# Reshaping a nanobody against a DUF1659 protein

The target, a DUF1659 domain-containing protein from Eubacteriales: MVLESREFPSALQLVYDMGTDGDGKKITRRRSYSNVKPDAVDQDLYDVAITLIGLQTNVANQILVNEKTELVNV

The starting nanobody, numbered sequentially rather than by an antibody scheme: QVQLQESGGGLVQAGGSLRLSCAASGSTSGINVMGWYRQAPGKEREFVAGIESDGDTNYADSVKGRFTISRDNDTVYLQMNSLKPEDTAVYYCAAVVLLFTGSPPFAFYWGQGTQVTVSS

Computed backbone of the complex, before any changes:
Amino acid sequence: MVLESREFPSALQLVYDMGTDGDGKKITRRRSYSNVKPDAVDQDLYDVAITLIGLQTNVANQILVNEKTELVNV
Amino acid sequence: QVQLQESGGGLVQAGGSLRLSCAASGSTSGINVMGWYRQAPGKEREFVAGIESDGDTNYADSVKGRFTISRDNDTVYLQMNSLKPEDTAVYYCAAVVLLFTGSPPFAFYWGQGTQVTVSS
């Protein structure tokens, strides 16, 4: 039996700065773009993120890639 | 490929309304973002409004509360109310397909533009 790693589709997430509330607490908004192929390279994901940021007026604090891997004994 | 065709521009008096339409054709199932930009004479092209495939909307501060972007399948609309002379510009429809691979890993498409003129 061989342990296999099975990659799930990734998600690109952008975390936007939405300012502060009346108590000075930072307000953020997350936008998630799913179905990113497992073989996408980070530079391409970054270039997509920069393009998306340029299509709106809020400032992005973070550009994140969420990855999941299933471990299966076959 | 995606083709974009704008319509609905014209001459209107200040305080009036116009509704712009942008029909997308071709390989439209991959479009992630559609939006409107405008360019007045002697000025740089500026973002007006955008709508993502899940219905999330964004607006430039100068148009918030007056303009509304909406989408019906492959057609995007810009309802422009309370128009001011400073809204006079050529309005361009744009569409973006996210590829996540390639150089560049996205495709950007523009329409030909439609003139909006707001008289005082």

The site on the target combined a helix running through Asp44, Val48, Thr51 and Leu55, strands bearing Leu12, Arg29, Arg31 and Tyr33, and neighboring loops. Every structure, gain, loss and tie described here was a computed estimate, not a measurement. Each round altered the working design, and its changes were kept only if the prediction improved.

## CDR3 and the strand-facing CDR2

In round 1, incorporating D56A, L98G and G102Q reduced predicted affinity. The binder's Asp56 had formed salt bridges with target Arg29 and Arg31, Leu98 had rested against target Tyr33, Val48 and Leu52, and Gly102 had grazed target Asp44. The variant had no reliable docking. Losing either the charge or the hydrophobic bulk could have been costly.

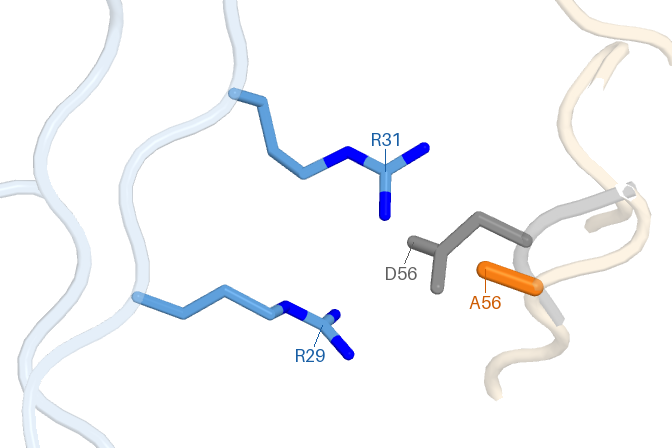
D56A beside target Arg29 and Arg31, with the old side chain gray, the new one orange and target residues blue. Here and below, any dashes link polar atoms that lie close in one sampled model; the description keeps to bonds found in a majority of the models.

Round 2 tried L98W, P105S and F108W, which worsened modelled binding. In CDR3, Pro105 had lain along target Asp44, Asp47 and Val48, and Phe108 against target Leu55. No convincing complex emerged, perhaps because the tryptophans crowded the helix or serine loosened the loop.

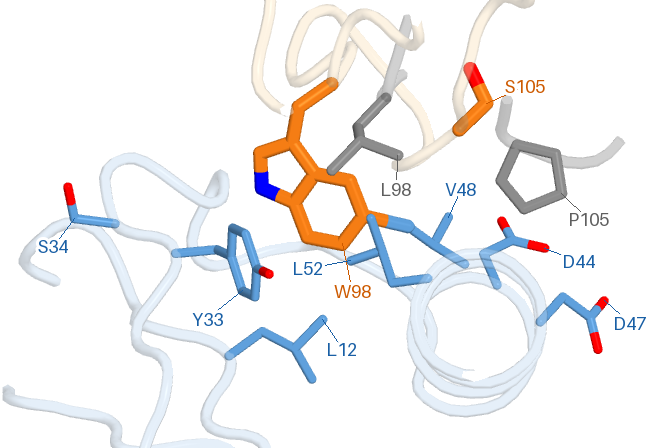
L98W and P105S near target Tyr33, Asp44, Asp47, Val48 and Leu52.

Round 3 paired E52L with L98V, and the predicted call was worse. Glu52 in CDR2 had made a salt bridge to target Arg31 and a hydrogen bond to target Tyr33. Leucine could supply neither, while valine shortened the reach of position 98. The binding mode became uncertain, with neither change singled out.

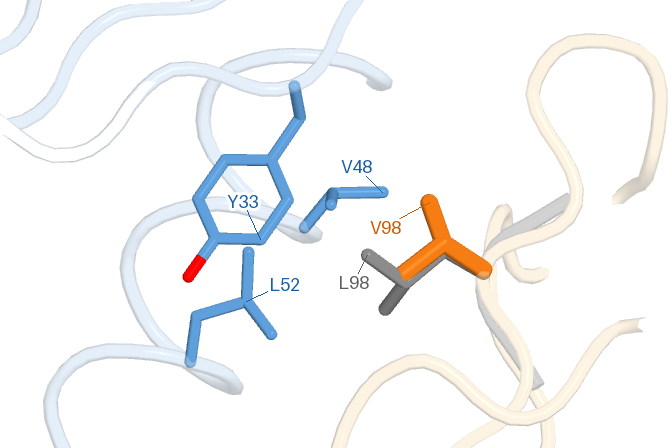
L98V among target Tyr33, Val48 and Leu52.

With L98F alone, in round 4, predicted binding appeared diminished, and the nanobody could not be placed reliably. Phenylalanine is hydrophobic too, so the space between target Tyr33, Val48 and Leu52 probably suited leucine's particular shape better than a flat ring.

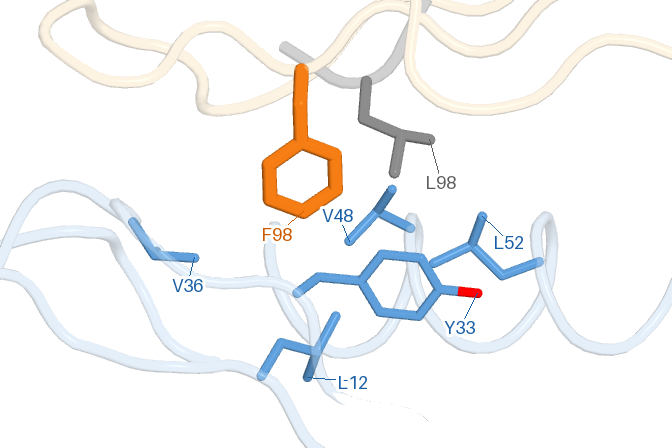
L98F with target Leu12, Tyr33, Val36, Val48 and Leu52.

## Between the target's helix and strands

Incorporating D56N, Y59R and F100H in round 5 lowered expected affinity and left the pose unresolved. Phe100 in CDR3 had sat in a hydrophobic pocket of target Leu12, Val36, Leu45 and Val48, where polar histidine was plausibly less at home. However, CDR2 also lost Asp56's charge and Tyr59, which had brushed target Thr57.

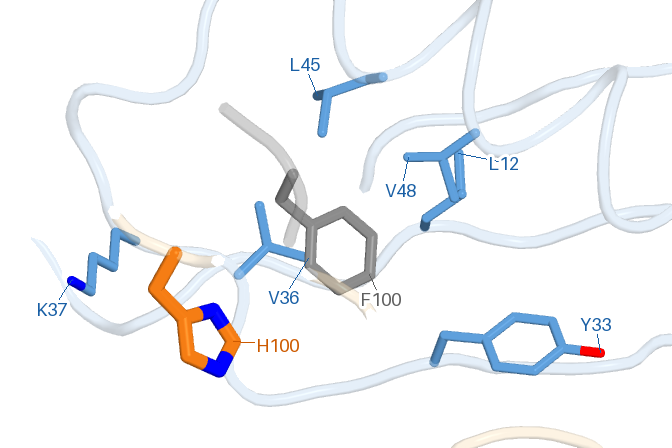
F100H laid onto the earlier pose, near target Leu12, Val36, Leu45 and Val48.

Round 6 brought D56E and F100R, which weakened computed binding. Glutamate preserved the negative charge facing the target's arginines, whereas arginine offered a positive charge to a greasy pocket. That made F100R the likelier culprit, though there was no dependable structure to check.

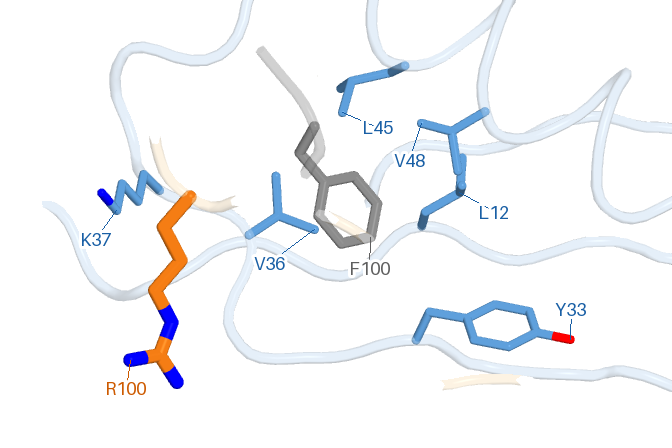
F100R laid onto the earlier pose, near target Leu12, Val36, Lys37 and Leu45.

For P105L in round 7, the predicted call was no real difference. Leucine kept target Asp44 and Val48, gave up Asp47, and reached Ala40 and Leu45. Other contacts shifted too, with the binder's Leu98 slipping off target Val48 and Leu52. Gains and losses seemingly cancelled, and proline stayed.

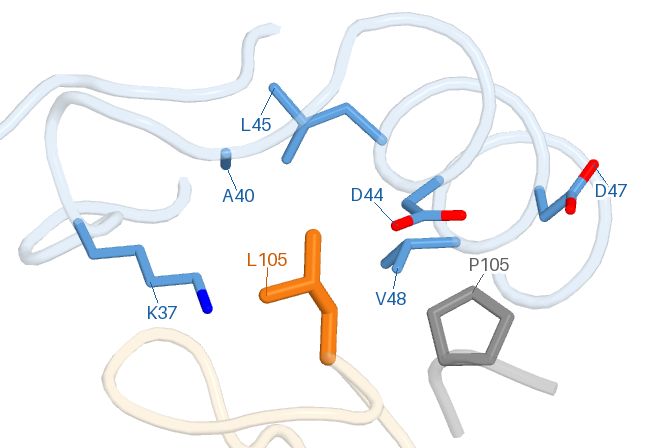
P105L beside target Ala40, Asp44, Leu45, Asp47 and Val48.

In the presence of N32Q and F108Y, in round 8, modelled binding appeared weaker and no trustworthy pose remained. Asn32 in CDR1 had made no lasting contact, while Phe108 had leaned on target Leu55. An added hydroxyl may have suited that nonpolar spot poorly, but the contacts did not settle the cause.

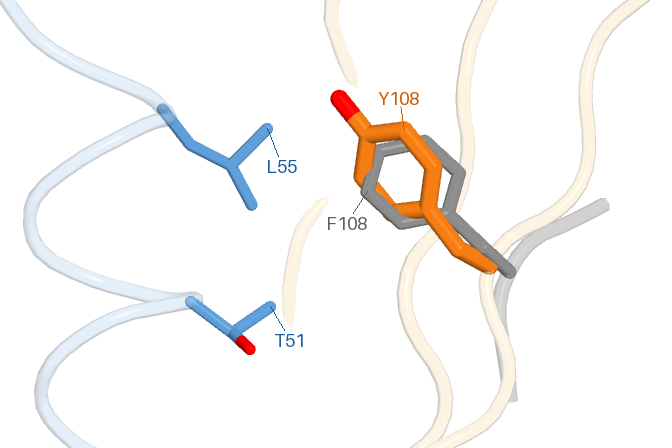
F108Y near target Thr51 and Leu55.

Incorporating F100V in round 9 reduced predicted affinity, and the docking again became unreliable. Valine was probably too short to span the pocket from target Leu12 to Val48 as phenylalanine had. Being hydrophobic was apparently not enough.

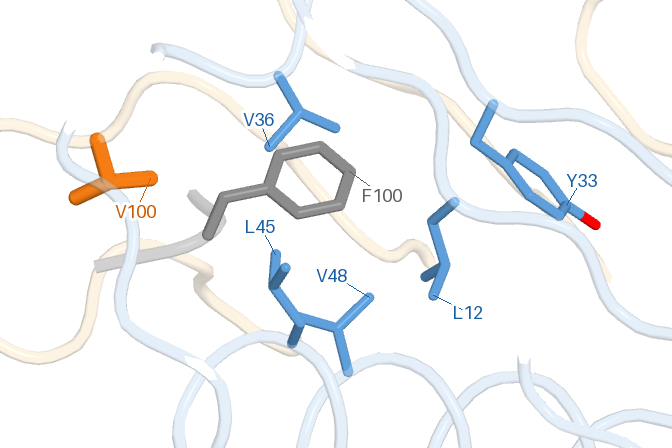
F100V laid onto the earlier pose, near target Leu12, Val36, Leu45 and Val48.

Round 10 tested F100W, which improved modelled binding. Tryptophan retained target Leu12, Val36, Leu45 and Val48 and also reached Tyr33 and Lys37. Its larger ring system seemed to fill the pocket more completely, and Trp100 entered the working design.

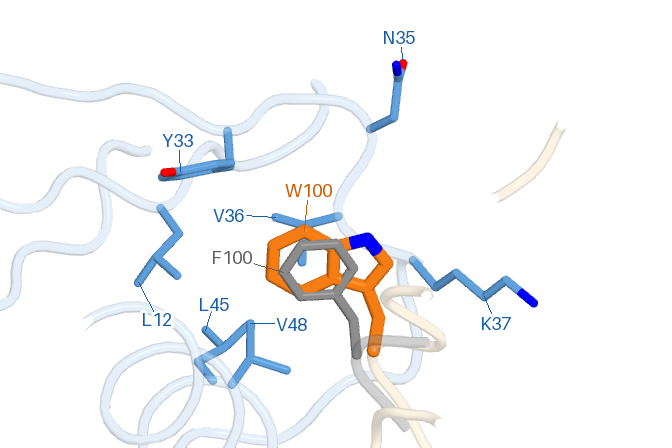
F100W among target Leu12, Tyr33, Asn35, Val36, Lys37, Leu45 and Val48.

## The arginine pair and the helix face

Round 11 combined D56E with F108L, and the predicted call was better. Glu56 still touched target Arg31 but lacked aspartate's salt bridges, while Leu108 kept target Leu55 and let go of Thr51. Elsewhere, the binder's Tyr37 and Trp100 gained hydrogen bonds to the backbone of target Leu55 and Asn35, respectively, as some contacts with target Leu55 and Gln56 faded. The benefit may have come from this resettling, since the local contacts did not explain it. Both changes were kept.

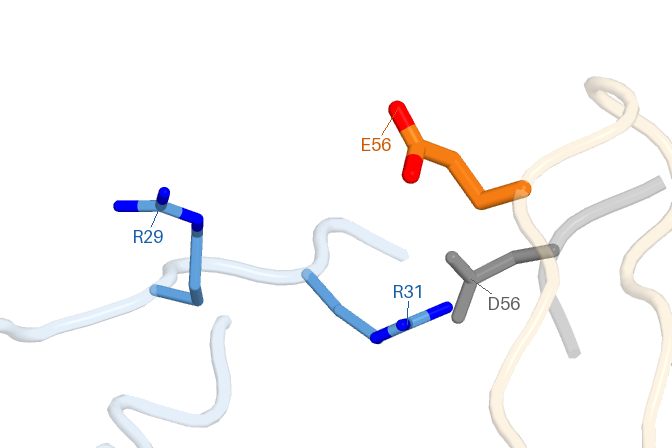
D56E beside target Arg29 and Arg31.

With L98F and P105R, in round 12, predicted binding appeared greatly diminished, with no credible complex. Phenylalanine had already fared poorly alone at position 98. Arginine might have paired with target Asp44 or Asp47, but it replaced proline's compact contact with the helix and evidently offered no rescue.

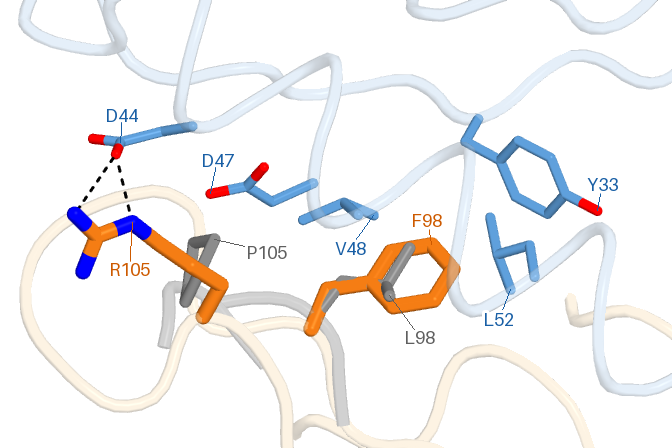
L98F and P105R near target Tyr33, Asp44, Asp47, Val48 and Leu52.

Incorporating E52Y and E56W in round 13 sharply reduced expected affinity and left the orientation in doubt. Both glutamates had faced target Arg31, with Glu52 making a salt bridge there and a hydrogen bond to target Tyr33. Bulky neutral rings probably sacrificed charge pairing and crowded the strand.

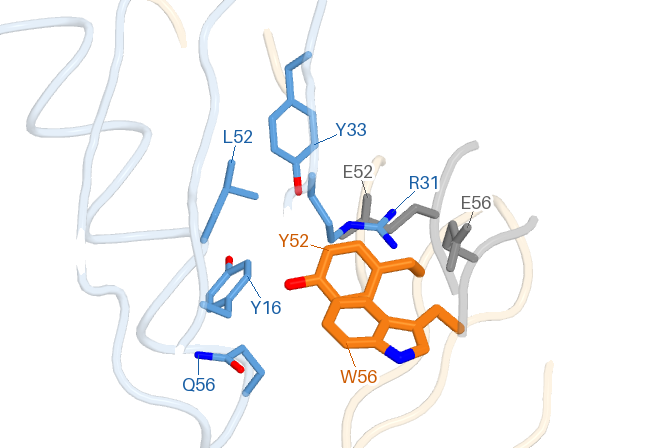
E52Y and E56W near target Tyr16, Arg31, Tyr33, Leu52 and Gln56.

Round 14 introduced V96D, W100F and G102Y, which made computed binding far worse and the pose indeterminate. Returning to phenylalanine undid an earlier gain, but that residue had supported docking before, so the other CDR3 changes probably contributed. Val96, lightly touching target Leu52 and Leu55, became charged, and Gly102, near target Asp44, became bulky.

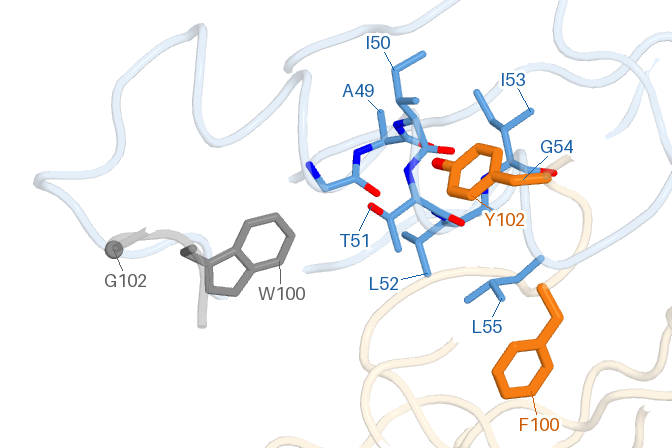
The variant carrying W100F and G102Y laid onto the earlier pose, with target residues Val48 through Leu55.

For N32V, F106Y and A107S in round 15, the predicted call was better. Val32 gave CDR1 a contact with target Tyr33 that asparagine had lacked. In CDR3, Tyr106 preserved phenylalanine's contacts with target Val48 and Thr51 and added a hydrogen bond to Thr51, while Ser107, like alanine, made no steady contact. The binder's Glu56 also gained a salt bridge to target Arg31. All three changes were carried forward, with the credit unassigned.

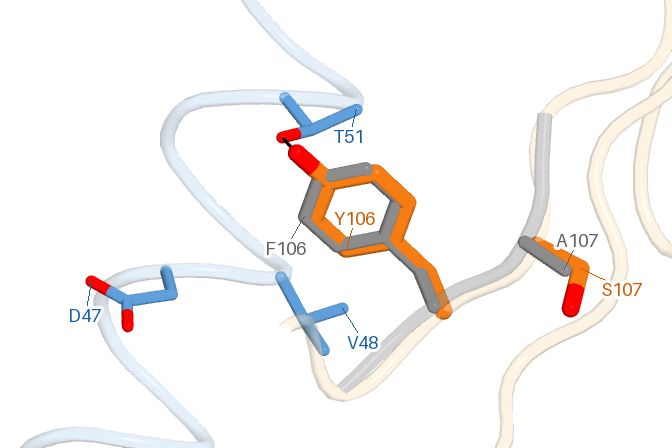
F106Y and A107S near target Asp47, Val48 and Thr51.

## The pocket and the interface rim

In the presence of W100R, in round 16, modelled binding appeared much weaker, and no dependable docking survived. Tryptophan had filled the pocket and hydrogen-bonded to the backbone of target Asn35. Arginine could also donate hydrogen bonds, but burying its charge among hydrophobic residues, near target Lys37, was probably too expensive.

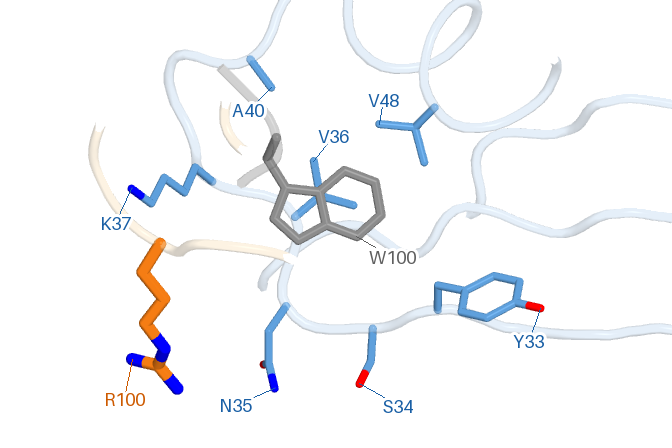
W100R laid onto the earlier pose, near target Tyr33, Asn35, Val36, Lys37 and Val48.

Incorporating W100Y and T101R in round 17 cut predicted affinity steeply, again without a reliable structure. Tyrosine offered the pocket a smaller ring with a polar tip, and arginine replaced a compact threonine that had nestled against target Asp39 and Ala40. Either could have spoiled the fit.

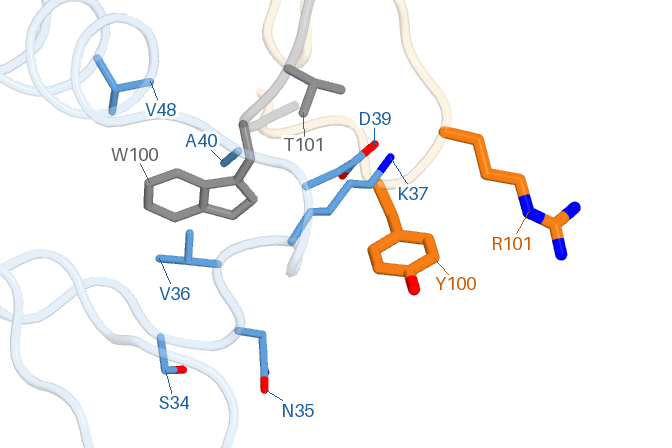
W100Y and T101R laid onto the earlier pose, near target Asn35, Val36, Lys37, Asp39 and Ala40.

Round 18 examined T57S in CDR2, which left computed binding about the same. The backbone hydrogen bond between Thr57 and target Arg29 disappeared, as did those from the binder's Asn58 to target Gln56 and Asn58. These rim bonds apparently contributed little, and threonine stayed.

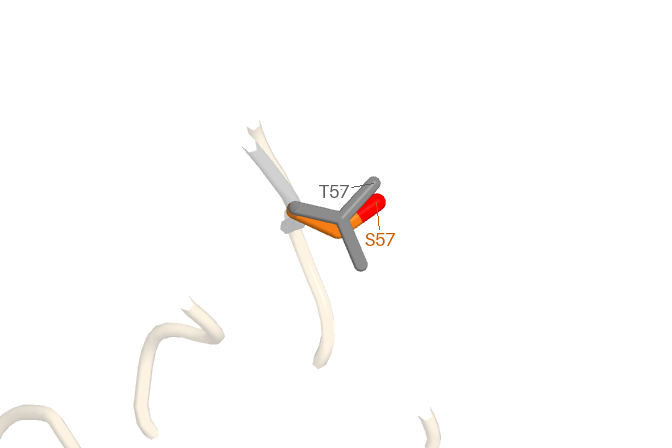
T57S, with no target residue close enough to be drawn.

## What this target wants

The best design came from round 15 and carried N32V, D56E, F100W, F106Y, A107S and F108L. Its predicted binding was far better than the start's, with a confidently modelled interface.

Its sequence: QVQLQESGGGLVQAGGSLRLSCAASGSTSGIVVMGWYRQAPGKEREFVAGIESDGETNYADSVKGRFTISRDNDTVYLQMNSLKPEDTAVYYCAAVVLLWTGSPPYSLYWGQGTQVTVSS

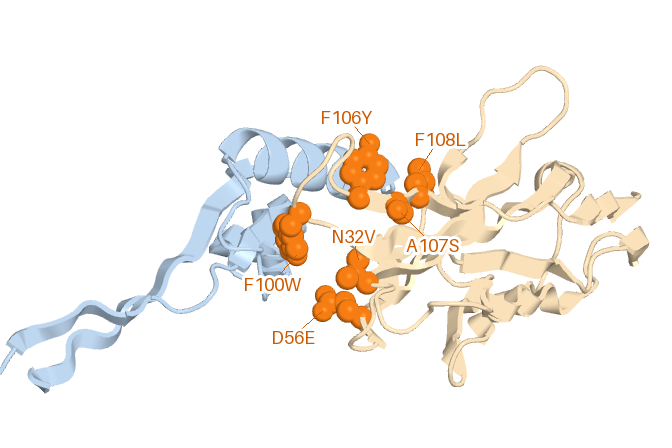
The whole final complex, with the target pale blue, the binder pale orange and side chains that differ from the start as orange spheres.

Above all, the predictions favored a large hydrophobic aromatic at binder position 100. Tryptophan beat phenylalanine, while variants with small, polar or charged residues there lost ground. Beside it they favored Leu98, which no tested replacement improved on.

Along the target helix, the preferred binder had proline at 105, where leucine was tolerated, and Tyr106 bonding to target Thr51. Framework Tyr37 and Phe47 covered target Leu55 through Thr57. On the strand, the binder's acidic Glu52, Asp54 and Glu56 met target Arg31, with Glu56 also reaching Arg29, and Val32 touched target Tyr33.

The clearest things to avoid were charge or a short side chain at position 100 and a ring at 98. On the weaker evidence of combined changes, the predictions also disfavored neutralizing the CDR2 acids, enlarging position 108, or adding bulk or charge at 96, 101 and 102.